# Binding a surface antigen domain with a nanobody

A methionine in one helix of the target, a surface antigen domain-containing protein, offers a flexible, oily side chain to an approaching binder. Around it lie hydrophobic residues from helices, strands and loops, along with several lysines. The binder is a nanobody, whose three variable loops are CDR1, CDR2 and CDR3.

Target sequence: MSFEKPKNALLTRCVRAMSPLLLLTGMTAAQASNLNFLNDTPMSYIKKPDMDSIKVALTDVLNTKKDGETTQWTNKGTGNSVKIDAAMTPESTSHEGSKTCRNVAVVLSAKGQSMNLHPRFCGTGKTDWALQKR

Starting nanobody: QVKLEESGGGLVQAGGSLRLSCAASGRTDDILATGWFRQTPGKERELVAAIYTLLGPTHYADSVKGRFTISRDNAKSTVYLQMNSLKPEDTAVYYCAARLFGSRLLYWGPGTQVTVSS

Computed backbone of the complex, before any changes:
């Protein structure tokens, strides 16, 4: 008496788990749908060098560009095979005590998809811009 | 390579509030997005809220909009879930999850229990 069918048990387990409930679609689809908020957006294609590059460009926009002035960024030279583009437009600028705050419209694009983002940044100098909540 | 640890769970009466914390360690600079999920026995984990590292966009499940707020403290590598106006149906194990740049894999915390009594 020996346990000679661990491989068959795995196949049986997969068939039981998948066939009767259409498990390829039921449970997997539910997890994929929740994860698809994180997939299939331009943000999901960003790699660390892209993020470093866009932060530099955004800092320049915050420091030097007028409200209404659009700056184009692309991830050329970052080593990512997926082309990513951003259009960055300051929307408003306010002074709140010792801080200057700016809202920036960002249209991020990759793989034929786009995201429209409206981050707000506040800072007291050229190097301390901090992303604000909401 | 990324470790996540939830805290702040516990027992609370309906209408009360809790703040969950998700502390990340390891490759924290590589995190693309952090999310909170919840699970009740016999059901699948469901997304509650998520926040992207770049530019901070957030997402909320319809059942928690207006009551829950996700936020991030980059200096502490910590993501919070502020849960207000809690209802008995919010009772679940809450899991923090992180996704790294360039990967489809999620790293999960061990979970923290939230129990809302009527």

All structures and binding effects here are computed rather than measured, and may be mistaken. Numbering runs sequentially along each chain, with no antibody scheme. Mutations are always in the nanobody, and each design is built on and compared with the template, the best design up to that point.

## CDR1 and CDR2 at the target's helices

What effect do L32Q, A33L and Y52F have on affinity? Predicted affinity increases, and this design becomes the template. In CDR1, L33 packs against target L35 and L38, where alanine only grazed L38, while Q32 remains at the fringe. In CDR2, F52 keeps tyrosine's packing on target L38 and M43 but lacks the hydroxyl that bonded to T41. Better hydrophobic coverage may help, though the pose shifts and no mutation is isolated.

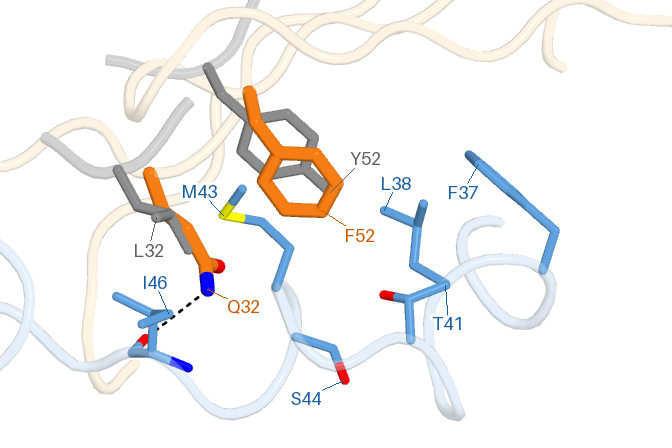
Y52F and L32Q near target L38, T41, M43 and I46, with old side chains gray, new ones orange and target residues blue. Here and below, any dashes link polar atoms that lie close in one sampled model; some don't hold up in repeat predictions, and the text doesn't count them.

With G56L and L105P, would the binder hold on more firmly? No, less firmly in the prediction, so the template stays. G56 in CDR2 lay beside target L131, whereas leucine settles on M43. The binder's F52 and P57 both lose that methionine, suggesting that the newcomer displaces useful packing. Position 105 in CDR3 has no lasting contact either way.

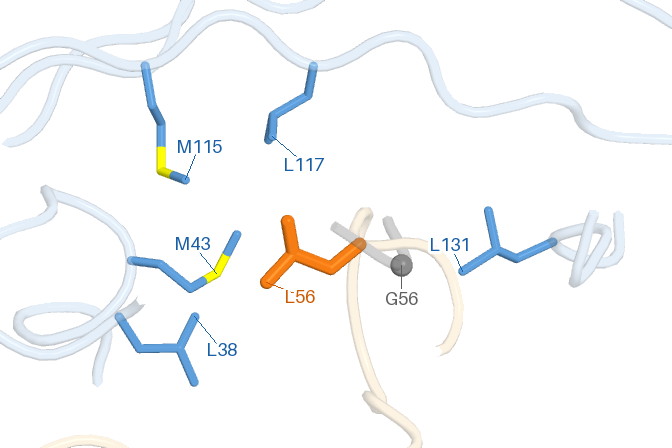
G56L with target M43, M115, L117 and L131.

How do P57V and F101S affect binding? Unfavourably: predicted binding suffers, and both are dropped. V57 keeps target M43 and L117 but loses M115. In CDR3, F101 spanned target I46, K47, K48 and M51; serine keeps K47 and hydrogen-bonds to the K48 backbone. The binder's L55 also leaves target L117, and the new bond may not repay the lost packing.

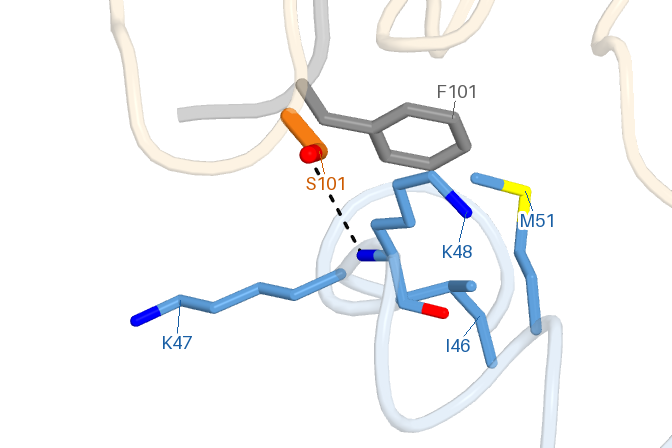
F101S beside target I46, K47, K48 and M51.

## The hydrophobic tip of CDR2 and the flanking loops

What do L54E and F101M do to affinity? Computed affinity falls sharply, and the template stands. L54 nestled among target M43, I46, M51 and I54. Glutamate forms a salt bridge with target K55 but keeps only M51 of that group, and M101 loses target I46 and M51. An exposed salt bridge is probably a poor trade for hydrophobic burial.

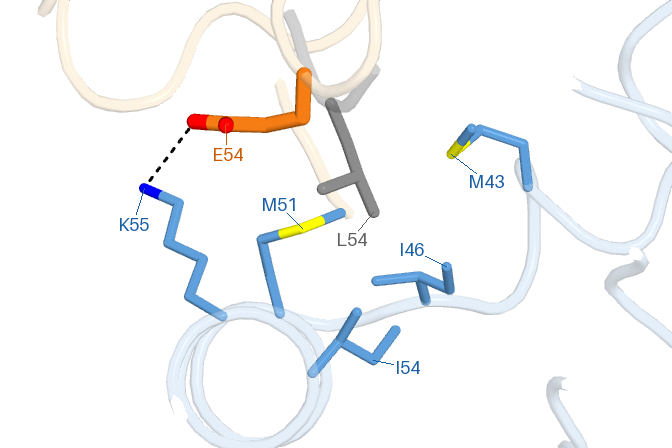
L54E among target M43, I46, M51, I54 and K55.

Would L33R, R104P and L106F give a firmer hold? No, the predicted hold is about as firm as before, and none is kept. R33 exchanges packing on target L35 and L38 for packing on F37 and hydrogen bonds to N39 and the F37 backbone. In CDR3, F106 extends from target L35 to N36 and F37, while P104 gives up faint contacts. Gains and losses may simply cancel.

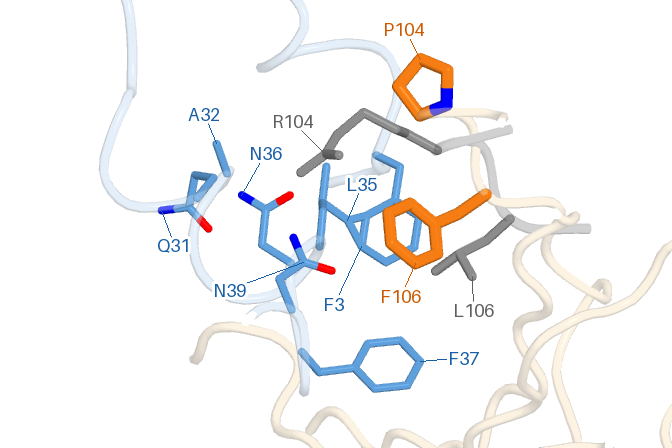
L106F and R104P near target L35, N36, F37 and N39.

How does binding respond to A50T and L55V? Very unfavourably in the model, so both are discarded. Position 50 has no persistent contact before or after. L55 reached target V106, L117 and P119, but the shorter valine misses V106, and the binder's L54 loses target M43 and I46. Shortening one leucine may unsettle its neighbour, although an indirect effect of T50 is possible.

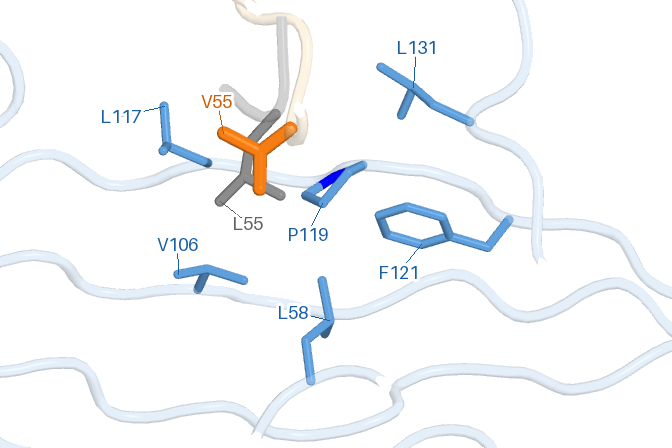
L55V facing target V106, L117 and P119.

## CDR1 beside the target's I46 loop

What is the effect of Q32N and L105P on affinity? It is predicted to increase, making this the new template. Asparagine, like glutamine, only brushes target M43, S44 and I46, and P105 stays off the target. As the pose shifts, the binder's F52 gains target S44. Proline might stiffen CDR3, but the contacts do not clearly explain the gain.

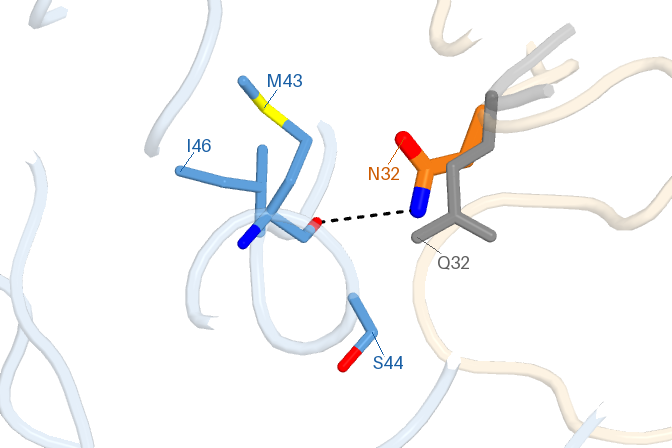
Q32N beside target M43, S44 and I46.

Would the binder grip more firmly with N32Q and T53W? No, the modelled grip weakens, and neither is retained. Glutamine makes the same light contacts as asparagine. T53 in CDR2 skimmed target M51, while tryptophan finds no stable partner. The binder's F52 loses target S44 and its L55 loses P119, so CDR2 may be less well seated.

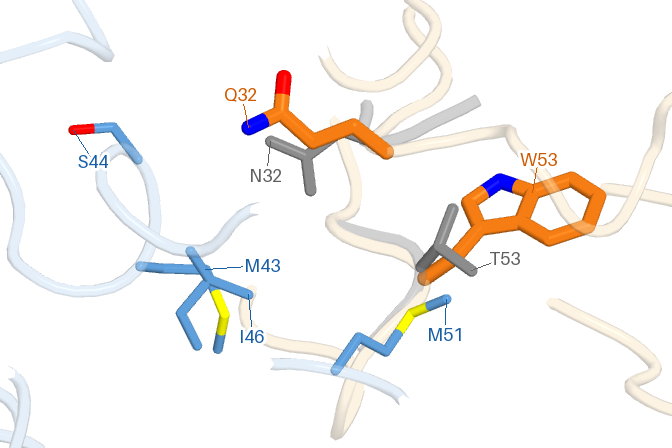
N32Q and T53W near target M43, S44, I46 and M51.

## The target's strands and lysine-rich edges

How do L55F, F101W and R104K alter binding? Predicted binding suffers, leaving the template unchanged. F55 keeps leucine's partners and adds target I54 and F121. W101 covers the same residues as phenylalanine, and K104 loses a slight touch on target N39. The contacts do not account for the decline; touching more residues need not mean fitting better.

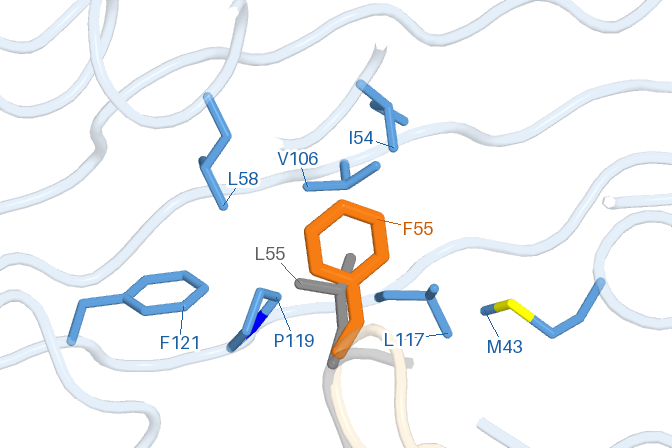
L55F among target I54, V106, L117, P119 and F121.

What happens to affinity with G56W and F101G? Computed affinity increases, and both enter the template. Where glycine hardly reached target L131, W56 lies against L131, Q132 and K133. G101 surrenders phenylalanine's packing, but other binder residues engage that region: D29 meets target K48, T53 packs on M51, and N32 hydrogen-bonds to the I46 backbone. Tryptophan plausibly adds a broad contact surface while glycine makes room for CDR1, though their shares cannot be separated.

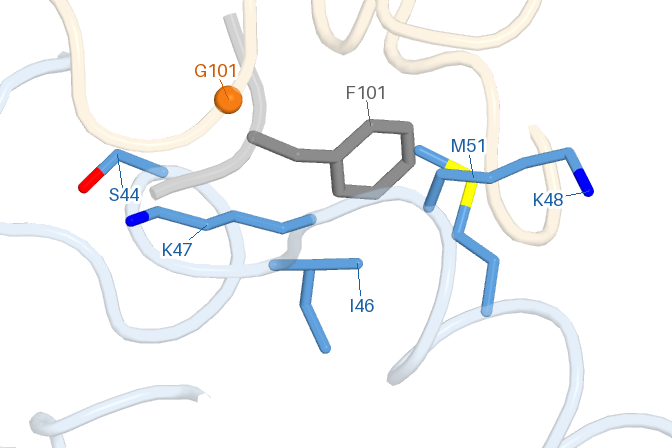
F101G beside target I46, K47, K48 and M51.

## Around target M43 and M51

Would L54A and T58L tighten the hold? No, it is predicted to be far looser, and both are set aside. L54 packed against target M43, I46, M51, I54 and K55, of which alanine retains only I46 and M51. Position 58 stays clear of the target. The binder's L55 and W56 also lose target P119 and Q132 respectively, suggesting that L54 steadies the whole loop.

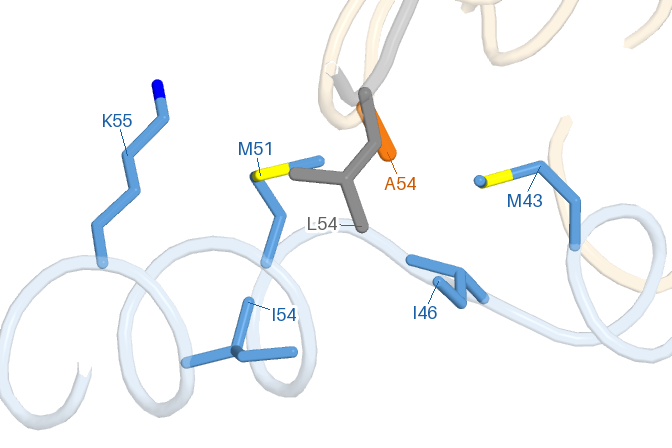
L54A among target M43, I46, M51, I54 and K55.

What do N32P and L54I mean for binding? Modelled binding suffers badly, so the template holds. In the template, N32 hydrogen-bonds to the backbone of target M43 and I46, which proline cannot do. Isoleucine at 54 keeps only target M43 and M51. It is as hydrophobic as leucine but branches closer to the backbone, so shape may matter alongside the lost bonds.

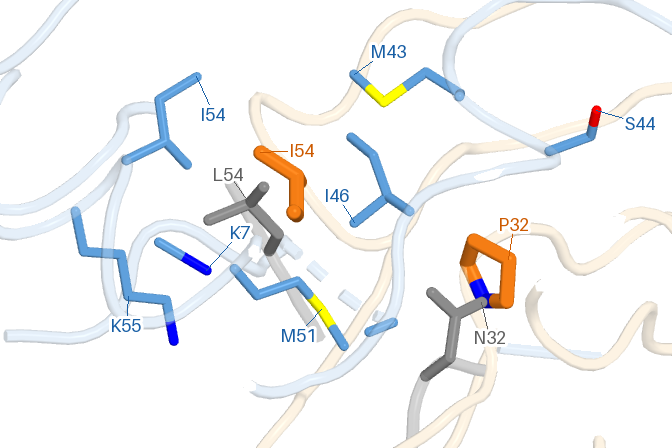
L54I and N32P with target M43, I46, M51, I54 and K55.

How does affinity change with N32L and W56D? It decreases in the prediction, and neither mutation carries forward. L32 packs on target S44 and I46 but has no polar group to bond with the backbone. D56 keeps target L131, loses Q132 and K133, and forms no salt bridge with that lysine. Either loss could explain the decline.

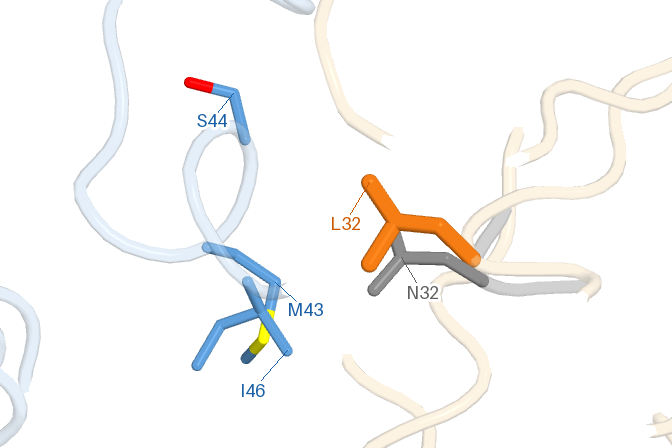
N32L near target M43, S44 and I46, with the old binder laid onto the new pose.

With N32Y and P57S, would the binder hold more firmly? No, far less firmly by prediction, and the template remains. Y32 replaces the backbone bonds with packing on target M43 and S44. P57 sat against target F3, M43, M115 and L117, whereas serine merely skims M115 and L117. A small polar residue probably suits this oily patch poorly, and it gives up proline's rigidity.

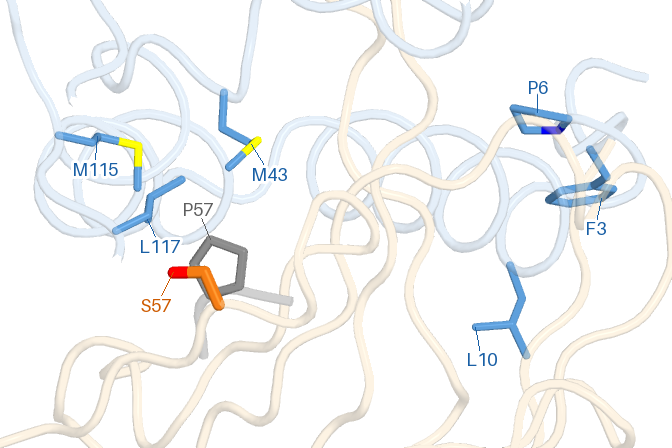
P57S facing target F3, M43, M115 and L117.

How does binding fare with N32M and P57F? Very unfavourably in the model, so both are dropped. M32 trades the backbone bonds for packing on target I46, K47, K48 and M51. F57 swaps target F3 for F37 while keeping proline's other partners, and the binder's W56 loses target Q132. Hydrophobic bulk apparently cannot replace asparagine's bonds, proline's shape, or both.

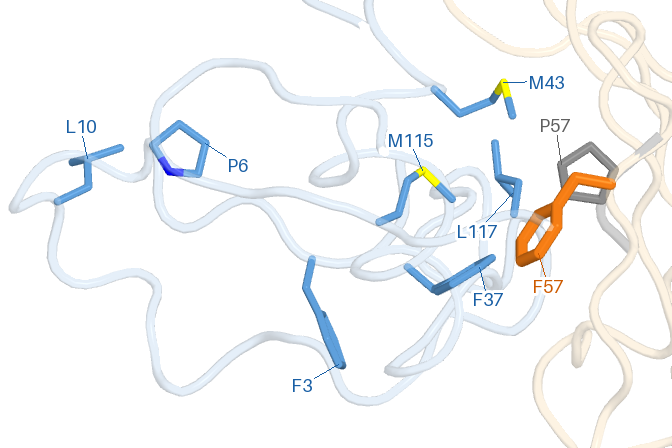
P57F with target F3, F37, M43, M115 and L117.

## From target L38 to K55

What effect do I31L and A50W have on affinity? None is discernible in the prediction, and the template is kept. Position 31 in CDR1 only grazes target M51 with either side chain. W50 packs on target L38, which alanine scarcely reached, but the binder's H59 loses target F37. One contact may offset the other.

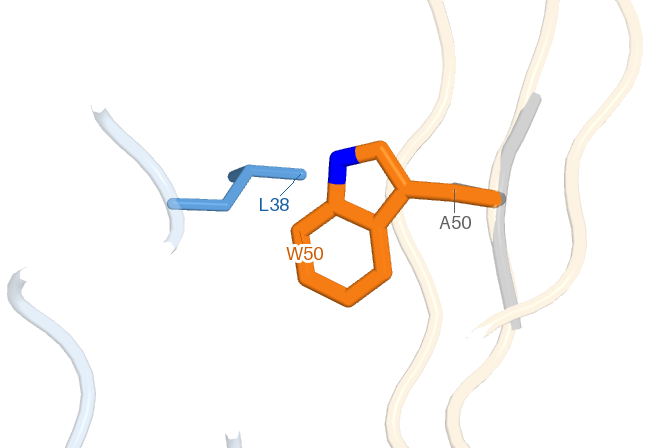
A50W beside target L38, with the old binder laid onto the new pose.

Would F52I and L54T strengthen the grip? No, the computed grip is much weaker, and neither is adopted. I52 keeps target M43 and exchanges S44 for L38. T54 leaves all of leucine's partners and only brushes target F121 and L131. The shifted pose also brings the binder's R27 near the like-charged target K47. Vacating the hydrophobic cluster is a likely cost.

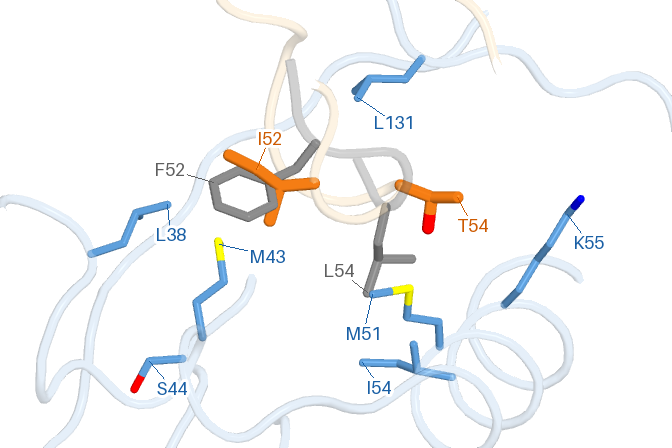
F52I and L54T near target L38, M43, M51, I54 and L131.

How do N32W, T53W and G101V affect binding? Predicted binding suffers greatly, and the template stays. W32 rests on target M43 without asparagine's bonds. W53 spreads from target M51 onto M43, I54 and K55, and V101 refills the space along target I46, K47, K48 and M51. Although the binder's D30 gains a salt bridge with target K48, its F52 and L54 lose M43. The added bulk seems to crowd out established packing.

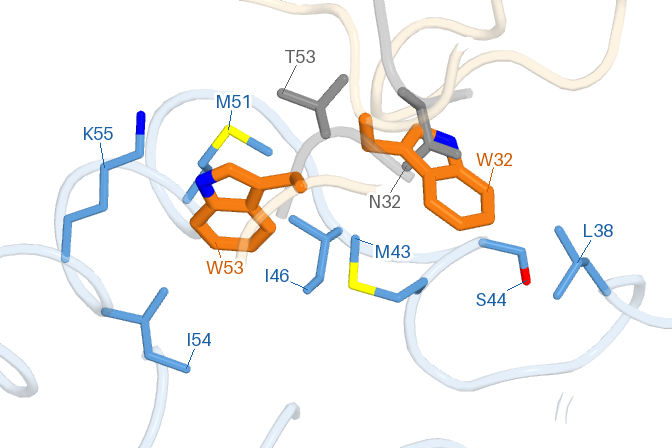
N32W and T53W among target M43, S44, I46, M51, I54 and K55.

## What the target wants from a binder

The best design overall is the template produced by G56W and F101G. It differs from the start by L32N, A33L, Y52F, G56W, F101G and L105P, and is predicted to bind far better, with a confidently modelled interface.

Final nanobody: QVKLEESGGGLVQAGGSLRLSCAASGRTDDINLTGWFRQTPGKERELVAAIFTLLWPTHYADSVKGRFTISRDNAKSTVYLQMNSLKPEDTAVYYCAARLGGSRPLYWGPGTQVTVSS

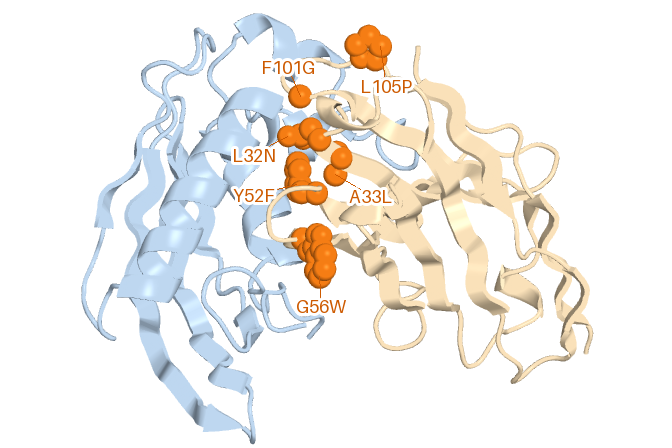
The final complex, with the target pale blue, the binder pale orange and side chains that differ from the start as orange spheres.

Because mutations came in groups, these preferences are inferences. The predictions favour a hydrophobic CDR2 of specific shape. L54 fills the cluster around target M43, I46, M51 and I54, and every design replacing it fares far worse. L55 reaches target V106, L117 and P119, while compact P57 fits against F3, M43, M115 and L117. Aromatic F52 covers target M43 and S44, and broad W56 covers L131 through K133.

Beside this core, the predictions favour a small amide at binder position 32 to bond with the target's backbone, leucine at 33 against target L38, and glycine at 101 when paired with W56. They disfavour charged, smaller or differently branched residues at 54, valine or phenylalanine at 55, replacing P57, and bulk at 32 or 53, especially where new contacts displace the packing around target M43.